# Editing a nanobody against a Photobacterium DUF218 domain-containing protein

Target, the DUF218 domain-containing protein: MADRLYQHAQTIWDYHVLNHNLKPADCIVVLGSNDVRVAERAAELFHLGLSSKVLFSGGVGELTQNMFDCSEAEAFASIAMSLGVPQDAILIESRSTNTGENILFSQQLFDQERINPQSILLVQKPFMERRAFATAQVYWANKNLQVTSPRLSFGDYPNEILSFPDIVNVMLGDLQRIDEYPALGYSVKQDIPLDVWHAYEQLVALGFNGHLLKK

Starting nanobody, numbered sequentially along the chain: EVQVVESGGGLVQPGGSLRLSCAASGFSFSRSSVYIGWYRQAPGNQHERVAIILSTGSAFYPDSVKGRFTISRDNAKNTGYLQMNSLKSEDTAVYYCATYVVSKNLRLYDYWGQGTQVTVSS

Modelled complex:
Amino acid sequence: MADRLYQHAQTIWDYHVLNHNLKPADCIVVLGSNDVRVAERAAELFHLGLSSKVLFSGGVGELTQNMFDCSEAEAFASIAMSLGVPQDAILIESRSTNTGENILFSQQLFDQERINPQSILLVQKPFMERRAFATAQVYWANKNLQVTSPRLSFGDYPNEILSFPDIVNVMLGDLQRIDEYPALGYSVKQDIPLDVWHAYEQLVALGFNGHLLKK
Amino acid sequence: EVQVVESGGGLVQPGGSLRLSCAASGFSFSRSSVYIGWYRQAPGNQHERVAIILSTGSAFYPDSVKGRFTISRDNAKNTGYLQMNSLKSEDTAVYYCATYVVSKNLRLYDYWGQGTQVTVSS
Repeated sequence: MADRLYQHAQTIWDYHVLNHNLKPADCIVVLGSNDVRVAERAAELFHLGLSSKVLFSGGVGELTQNMFDCSEAEAFASIAMSLGVPQDAILIESRSTNTGENILFSQQLFDQERINPQSILLVQKPFMERRAFATAQVYWANKNLQVTSPRLSFGDYPNEILSFPDIVNVMLGDLQRIDEYPALGYSVKQDIPLDVWHAYEQLVALGFNGHLLKK
Repeated sequence: EVQVVESGGGLVQPGGSLRLSCAASGFSFSRSSVYIGWYRQAPGNQHERVAIILSTGSAFYPDSVKGRFTISRDNAKNTGYLQMNSLKSEDTAVYYCATYVVSKNLRLYDYWGQGTQVTVSS
């Protein structure tokens, strides 16, 4: 039972992680959340020379609504600065509340700063790489896009903030959105292999429905 | 109460090695988002960062120590380490460990030890 559940979850995880071979980009764009490892990854990528500019995107989310010291983007920027990313390399977009707004408002900030990156390296949680990439392709169809995440295995990714069930719920919700959002124009279509769809159905049947779309 | 305590400093000849330890209490490396930095300060200078290790285990170093220093962490023991090899006189400084803790509310806290002296002298 638990071994089959884990194997299904691993199949979904592997589908979400794109494993792009990273090349230098004009800007790193970091999607905010409650997972600070994403900010650590952004600082790592900066120090590896993959870009000289980092944009943090994300407003006030559910996790920070009771403690409104700063937006997700501002919190991630503070982490990056503590890790040695200079302030003059950092742009902050702090109004966005979803993945589409992350991209749209980041483009508005590029316009305000009078910069026009032709290549973008997205940074997100591993199990949200595919949807973030597919969403960005709608708004940045004419840019060279890459996506990456903290390089941890599925087995090592759960922590005190993101439990194994939390990750599974989000992965299934993101898979459902990958299937449904292209018809709404929110993301580009992504193929879903039959074994991935089978794993999804098995996990939903086991009760992992906390992030599915309502209806 | 949060405490950070460095140990392992001392007098060593050029070319020698030392292993510094950074023991933390009052929070858990396993239950918090924690990354660790080692810094050094010679008299009259600003703090120089000599190593960072991320919560994921990835590490990076400035050119001045790359290849000679290795940072590591043992989350079960709440301890970070700095292995310093091929020491030079220019490495003489007080070495500080900083632990960076990010709360579930995305607030960044930094906790510093009082430092441990490293002296490289023939």

All structures and binding outcomes here are predictions, with no measurements behind them.

## Step 1: Ser33Arg + Leu108Val

The binder's Ser33, in CDR1, grazed target Val36, while Leu108, in CDR3, brushed target Ser78 and Ser82. Computed binding was essentially unchanged, so the starting design remained the current lead. Arg33 formed a salt bridge with target Glu40, and Val108 met target Ile79. However, binder Arg31 lost its bridge to target Glu160, possibly offsetting those gains.

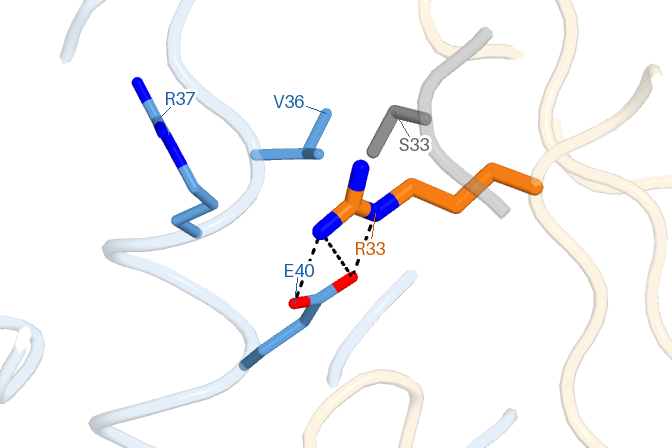
Ser33Arg beside target Val36, Arg37 and Glu40, with the old side chain gray, the new one orange and target residues blue. The close-ups each come from a single predicted structure, whose polar contacts are dashed; the text follows the consensus of the predictions, so the two can differ.

## Step 2: Arg31Lys + Leu54Met

Arg31 paired with target Glu160, and Leu54, in CDR2, rested against target Glu40 and Leu83. The calculation strongly disfavored the pair. Met54 added contacts with target Ala43 and Glu44, but Lys31 touched Glu160 without bridging to it. The shorter lysine may have reached that charge poorly, though neither edit was isolated.

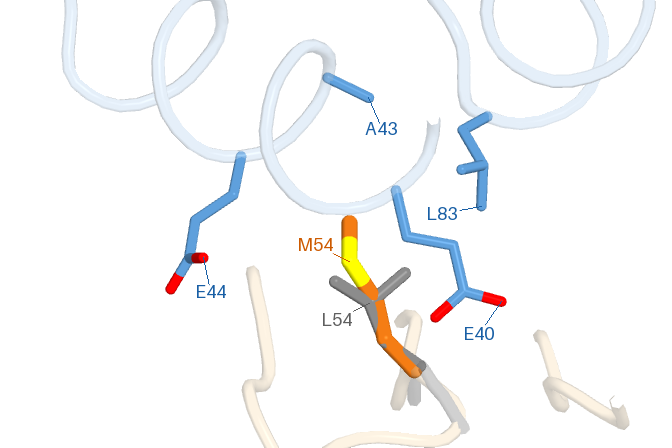
Leu54Met with target Glu40, Ala43, Glu44 and Leu83.

## Step 3: Leu54Met + Asn105Asp

The same Leu54 edit came with a change at CDR3's Asn105, which lay against target Met67. Computed binding went up, and this became the current lead. Met54 kept leucine's partners, while Asp105 only skimmed the target. Binder Tyr35 switched its hydrogen bond from target Ser82 to Glu40, and binder Arg49 and Phe60 gained contacts with target Gly84 and Glu44, respectively. A small resettling of the interface may explain the gain.

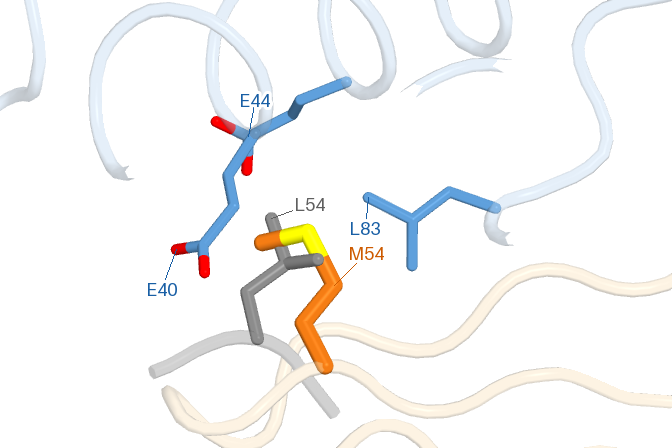
Leu54Met with target Glu40, Glu44 and Leu83.

## Step 4: Lys104Asn + Leu106Tyr

In CDR3, Lys104 grazed target Glu160 and Ile161, and Leu106 nestled among target Asn34, Val36 and Ala75. Computed binding fell sharply, and the variant could not be placed reliably. Tyrosine may have been too bulky, or the lost positive charge may have mattered.

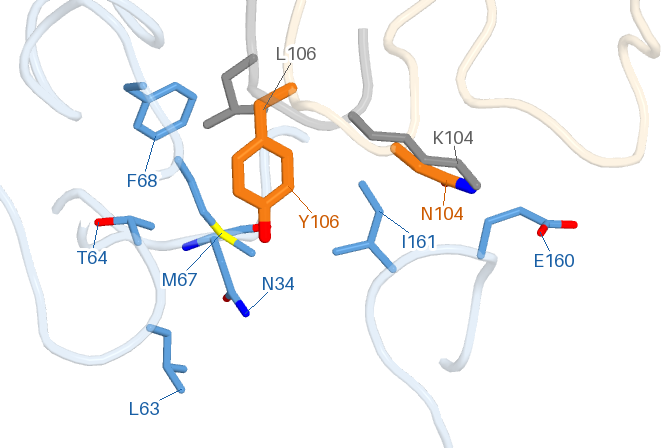
Lys104Asn + Leu106Tyr with target Asn34, Leu63, Thr64, Met67, Phe68, Glu160 and Ile161.

## Step 5: Phe60Leu + Tyr100Asn

CDR2's Phe60 covered target Glu44 and His47, and CDR3's Tyr100 leaned on target Ser82. These edits were heavily disfavored by the calculation. Leu60 retained only His47, Asn100 found no stable partner, and binder Met54 and Val102 lost hydrophobic contacts. Removing two aromatic rings probably loosened the surrounding packing.

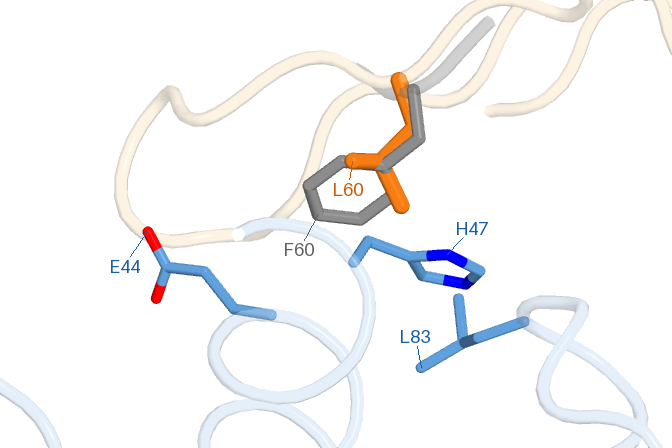
Phe60Leu with target Glu44, His47 and Leu83.

## Step 6: Ser33Arg + Leu108Val

In the current lead, Ser33 lightly touched target Val36 and Glu40, and Leu108 sat against target Ser78 and Ser82. The calculation favored the pair, and both edits were carried forward. Arg33 packed against Val36 and formed a salt bridge with Glu40, while Val108 contacted target Ser78 and Ile79. These edits had been neutral in step 1, so their value apparently depended on the changes from step 3.

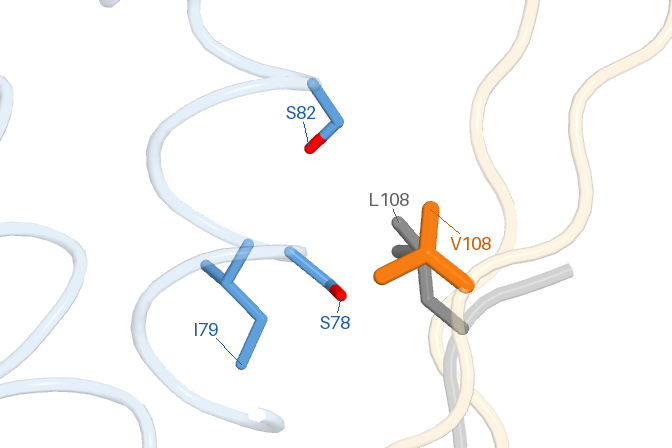
Leu108Val with target Ser78, Ile79 and Ser82.

## Step 7: Arg33Glu + Ser58Thr

Arg33 bridged to target Glu40, while CDR2's Ser58 scarcely reached target Glu44. Computed binding went down. Thr58 remained peripheral, but Glu33 put a negative charge beside Glu40, making repulsion the likelier cause.

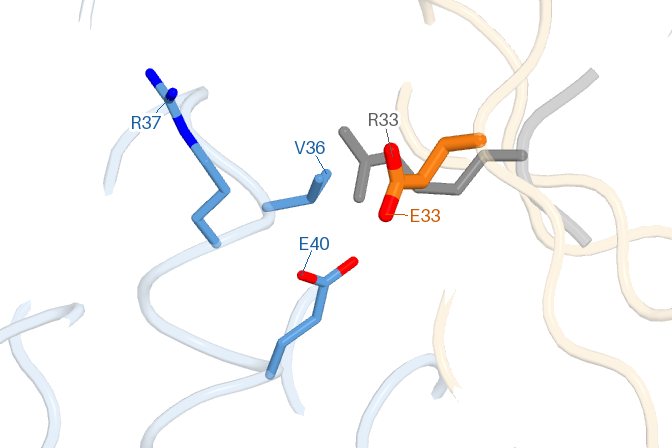
Arg33Glu with target Val36, Arg37 and Glu40.

## Step 8: Tyr35Val + Leu106Ser

CDR1's Tyr35 hydrogen-bonded to target Glu40 and lay across Ile79 and Leu83. Binder Leu106 contacted target Asn34, Val36 and Ala75. A large drop in computed binding followed, with no dependable pose. Both replacements were smaller and probably left hydrophobic surface uncovered.

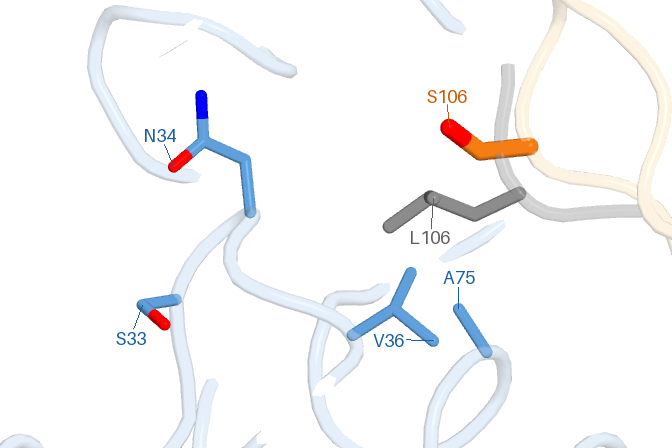
Leu106Ser, overlaid on the earlier design's pose, with target Ser33, Asn34, Val36 and Ala75.

## Step 9: Arg33Ile + Tyr35His

Both old side chains held target Glu40, by salt bridge and hydrogen bond respectively. The variant was strongly disfavored by the calculation. Ile33 touched only target Val36, while His35 hydrogen-bonded to target Ser82 and lost Glu40 and Ile79. A new backbone hydrogen bond from binder Ser55 to Glu40 seemingly could not compensate.

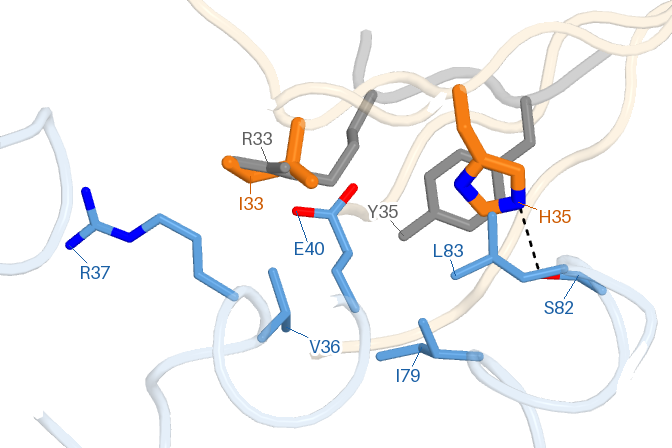
Arg33Ile + Tyr35His with target Val36, Arg37, Glu40, Ile79, Ser82 and Leu83.

## Step 10: Arg33His + Phe60Asn

Arg33 engaged target Val36 and Glu40, and Phe60 rested on target Glu44 and His47. Computed binding dropped steeply, leaving the placement uncertain. Histidine is shorter than arginine and mostly neutral, and asparagine lacks a ring, so either could have contributed.

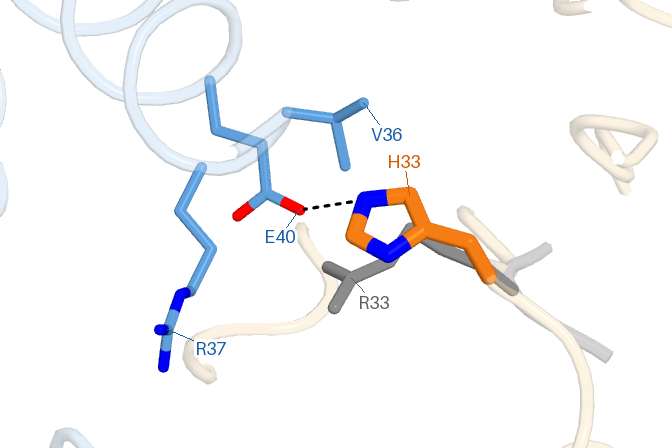
Arg33His with target Val36, Arg37 and Glu40.

## Step 11: Phe60Tyr + Val102Tyr

Phe60 lay against target Glu44 and His47, and CDR3's Val102 against target Ile79. The calculation disfavored this pair by a wide margin and gave no trustworthy pose. Both side chains grew, so crowding was plausible, but no contacts could confirm it.

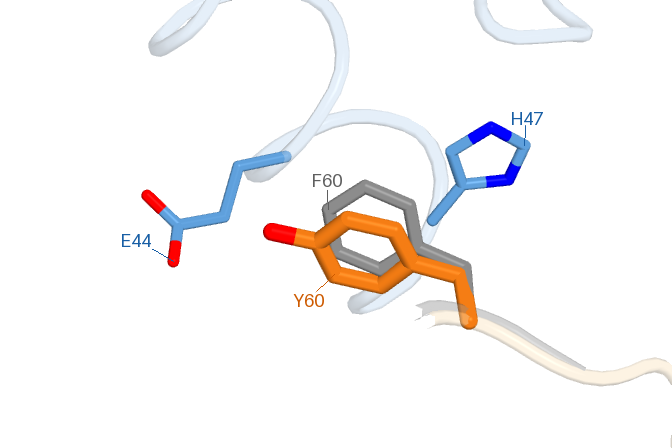
Phe60Tyr, overlaid on the earlier design's pose, with target Glu44 and His47.

## Step 12: Phe60Thr + Asp105Ile

These edits replaced the ring over target Glu44 and His47 and an aspartate now touching target Met67. Computed binding went far down, with no reliable arrangement. Losing the ring may have been costly, although Ile105 could share the blame.

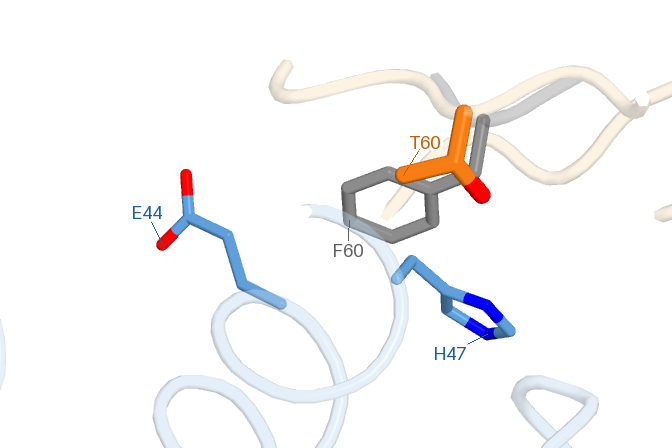
Phe60Thr with target Glu44 and His47.

## Step 13: Leu106Met + Val108Gln

Leu106 sat among target Asn34, Val36 and Ala75, and Val108 beside target Ser78 and Ile79. Computed binding held about level, and the current lead stayed. Met106 kept leucine's contacts and added target Phe76, while Gln108 hydrogen-bonded to target Ser78 and Ser82. Those bonds may only have repaid the cost of displacing water.

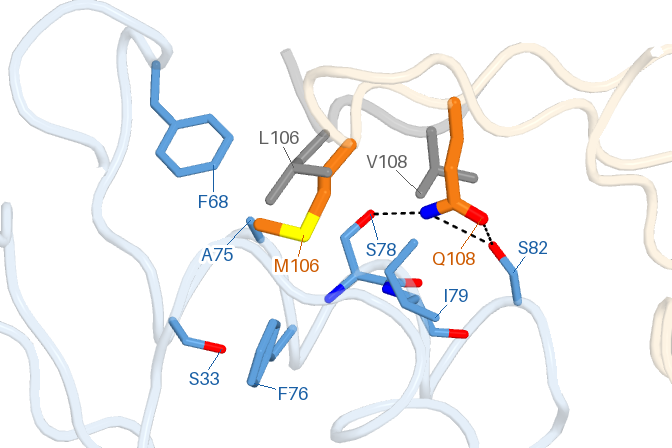
Leu106Met + Val108Gln with target Ser33, Phe68, Ala75, Phe76, Ser78, Ile79 and Ser82.

## Step 14: Arg33Met + Val108Ile

Arg33 paired with target Glu40, and Val108 touched target Ser78 and Ile79. The result was a steep fall in computed binding. Met33 packed against target Val36, Arg37 and Glu40 but offered no charge, Ile108 lost Ser78, and binder Tyr35 lost its hydrogen bond to Glu40. Packing alone apparently could not replace those polar interactions.

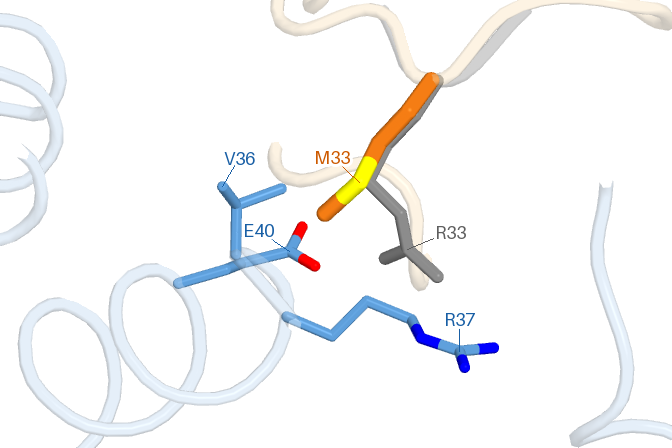
Arg33Met, with the old binder overlaid on the new pose, beside target Val36, Arg37 and Glu40.

## Step 15: Tyr35His + Ile52Val

Tyr35 spanned target Glu40, Ile79 and Leu83, and CDR2's Ile52 also touched Leu83. The calculation heavily disfavored the variant and could not position it confidently. Shortening both side chains probably weakened the packing around Leu83.

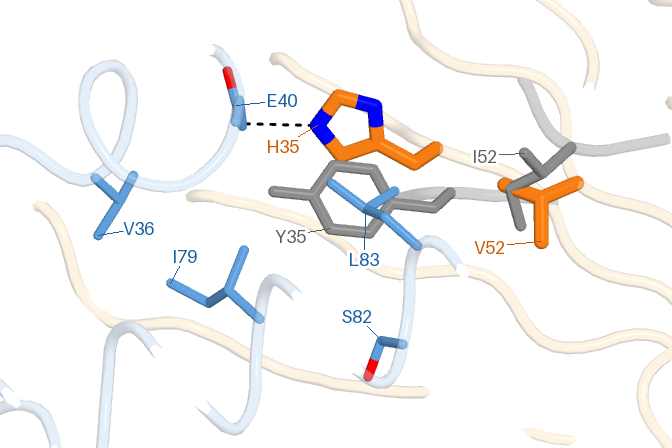
Tyr35His + Ile52Val with target Val36, Glu40, Ile79, Ser82 and Leu83.

## Step 16: Ser58Thr + Lys104Arg

Ser58 brushed target Glu44, and Lys104 had no consistent partner. Computed binding rose, making this the current lead. Thr58 stayed marginal, whereas Arg104 formed a salt bridge with target Glu160. Arginine's longer reach was a plausible explanation, though the edits were not separated.

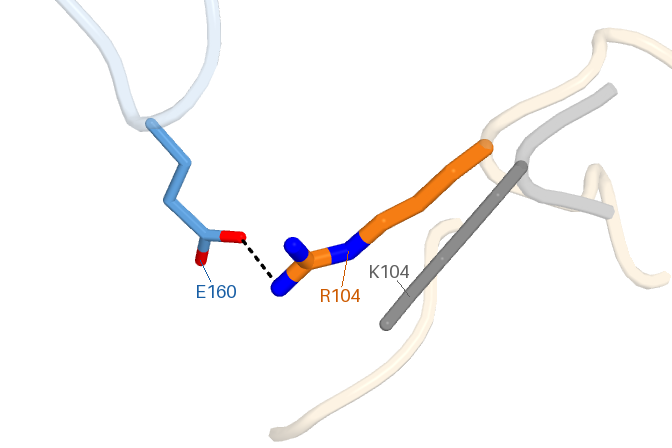
Lys104Arg with target Glu160.

## What the predictions favor

The best design carried Ser33Arg + Leu54Met + Ser58Thr + Lys104Arg + Asn105Asp + Leu108Val. Its computed binding was far above that of the start, and its interface was confidently modelled.

Final sequence: EVQVVESGGGLVQPGGSLRLSCAASGFSFSRSRVYIGWYRQAPGNQHERVAIIMSTGTAFYPDSVKGRFTISRDNAKNTGYLQMNSLKSEDTAVYYCATYVVSRDLRVYDYWGQGTQVTVSS

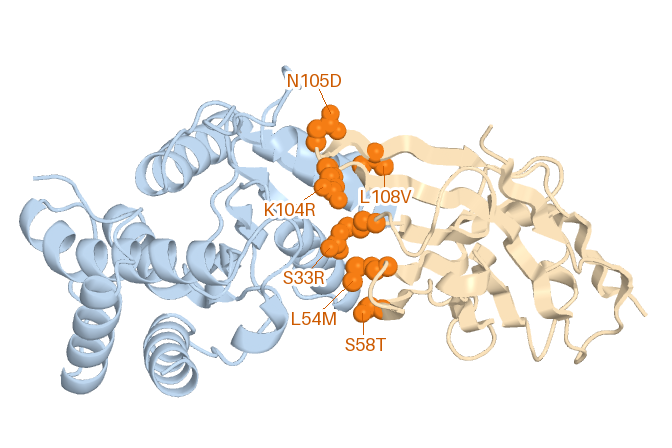
The final complex, with the target pale blue, the binder pale orange and side chains differing from the start as orange spheres.

The predictions favor binder arginines at 33 and 104, facing target Glu40 and Glu160. They also favor binder Tyr35, which hydrogen-bonds to Glu40 while covering target Ile79 and Leu83. Hydrophobic binder residues Ile52, Met54, Val102 and Val108 surround that helical patch. Binder Phe60 rests on target Glu44 and His47, Tyr100 on target Ser82, and Leu106 on target Val36 and Ala75. Met106 and Gln108 were tolerated together.

The calculations argue against replacing the binder's Arg33, shrinking its aromatics at 35, 60 and 100, or placing tyrosine at 102 or 106. Because every edit came paired, these single-position preferences remain inferences.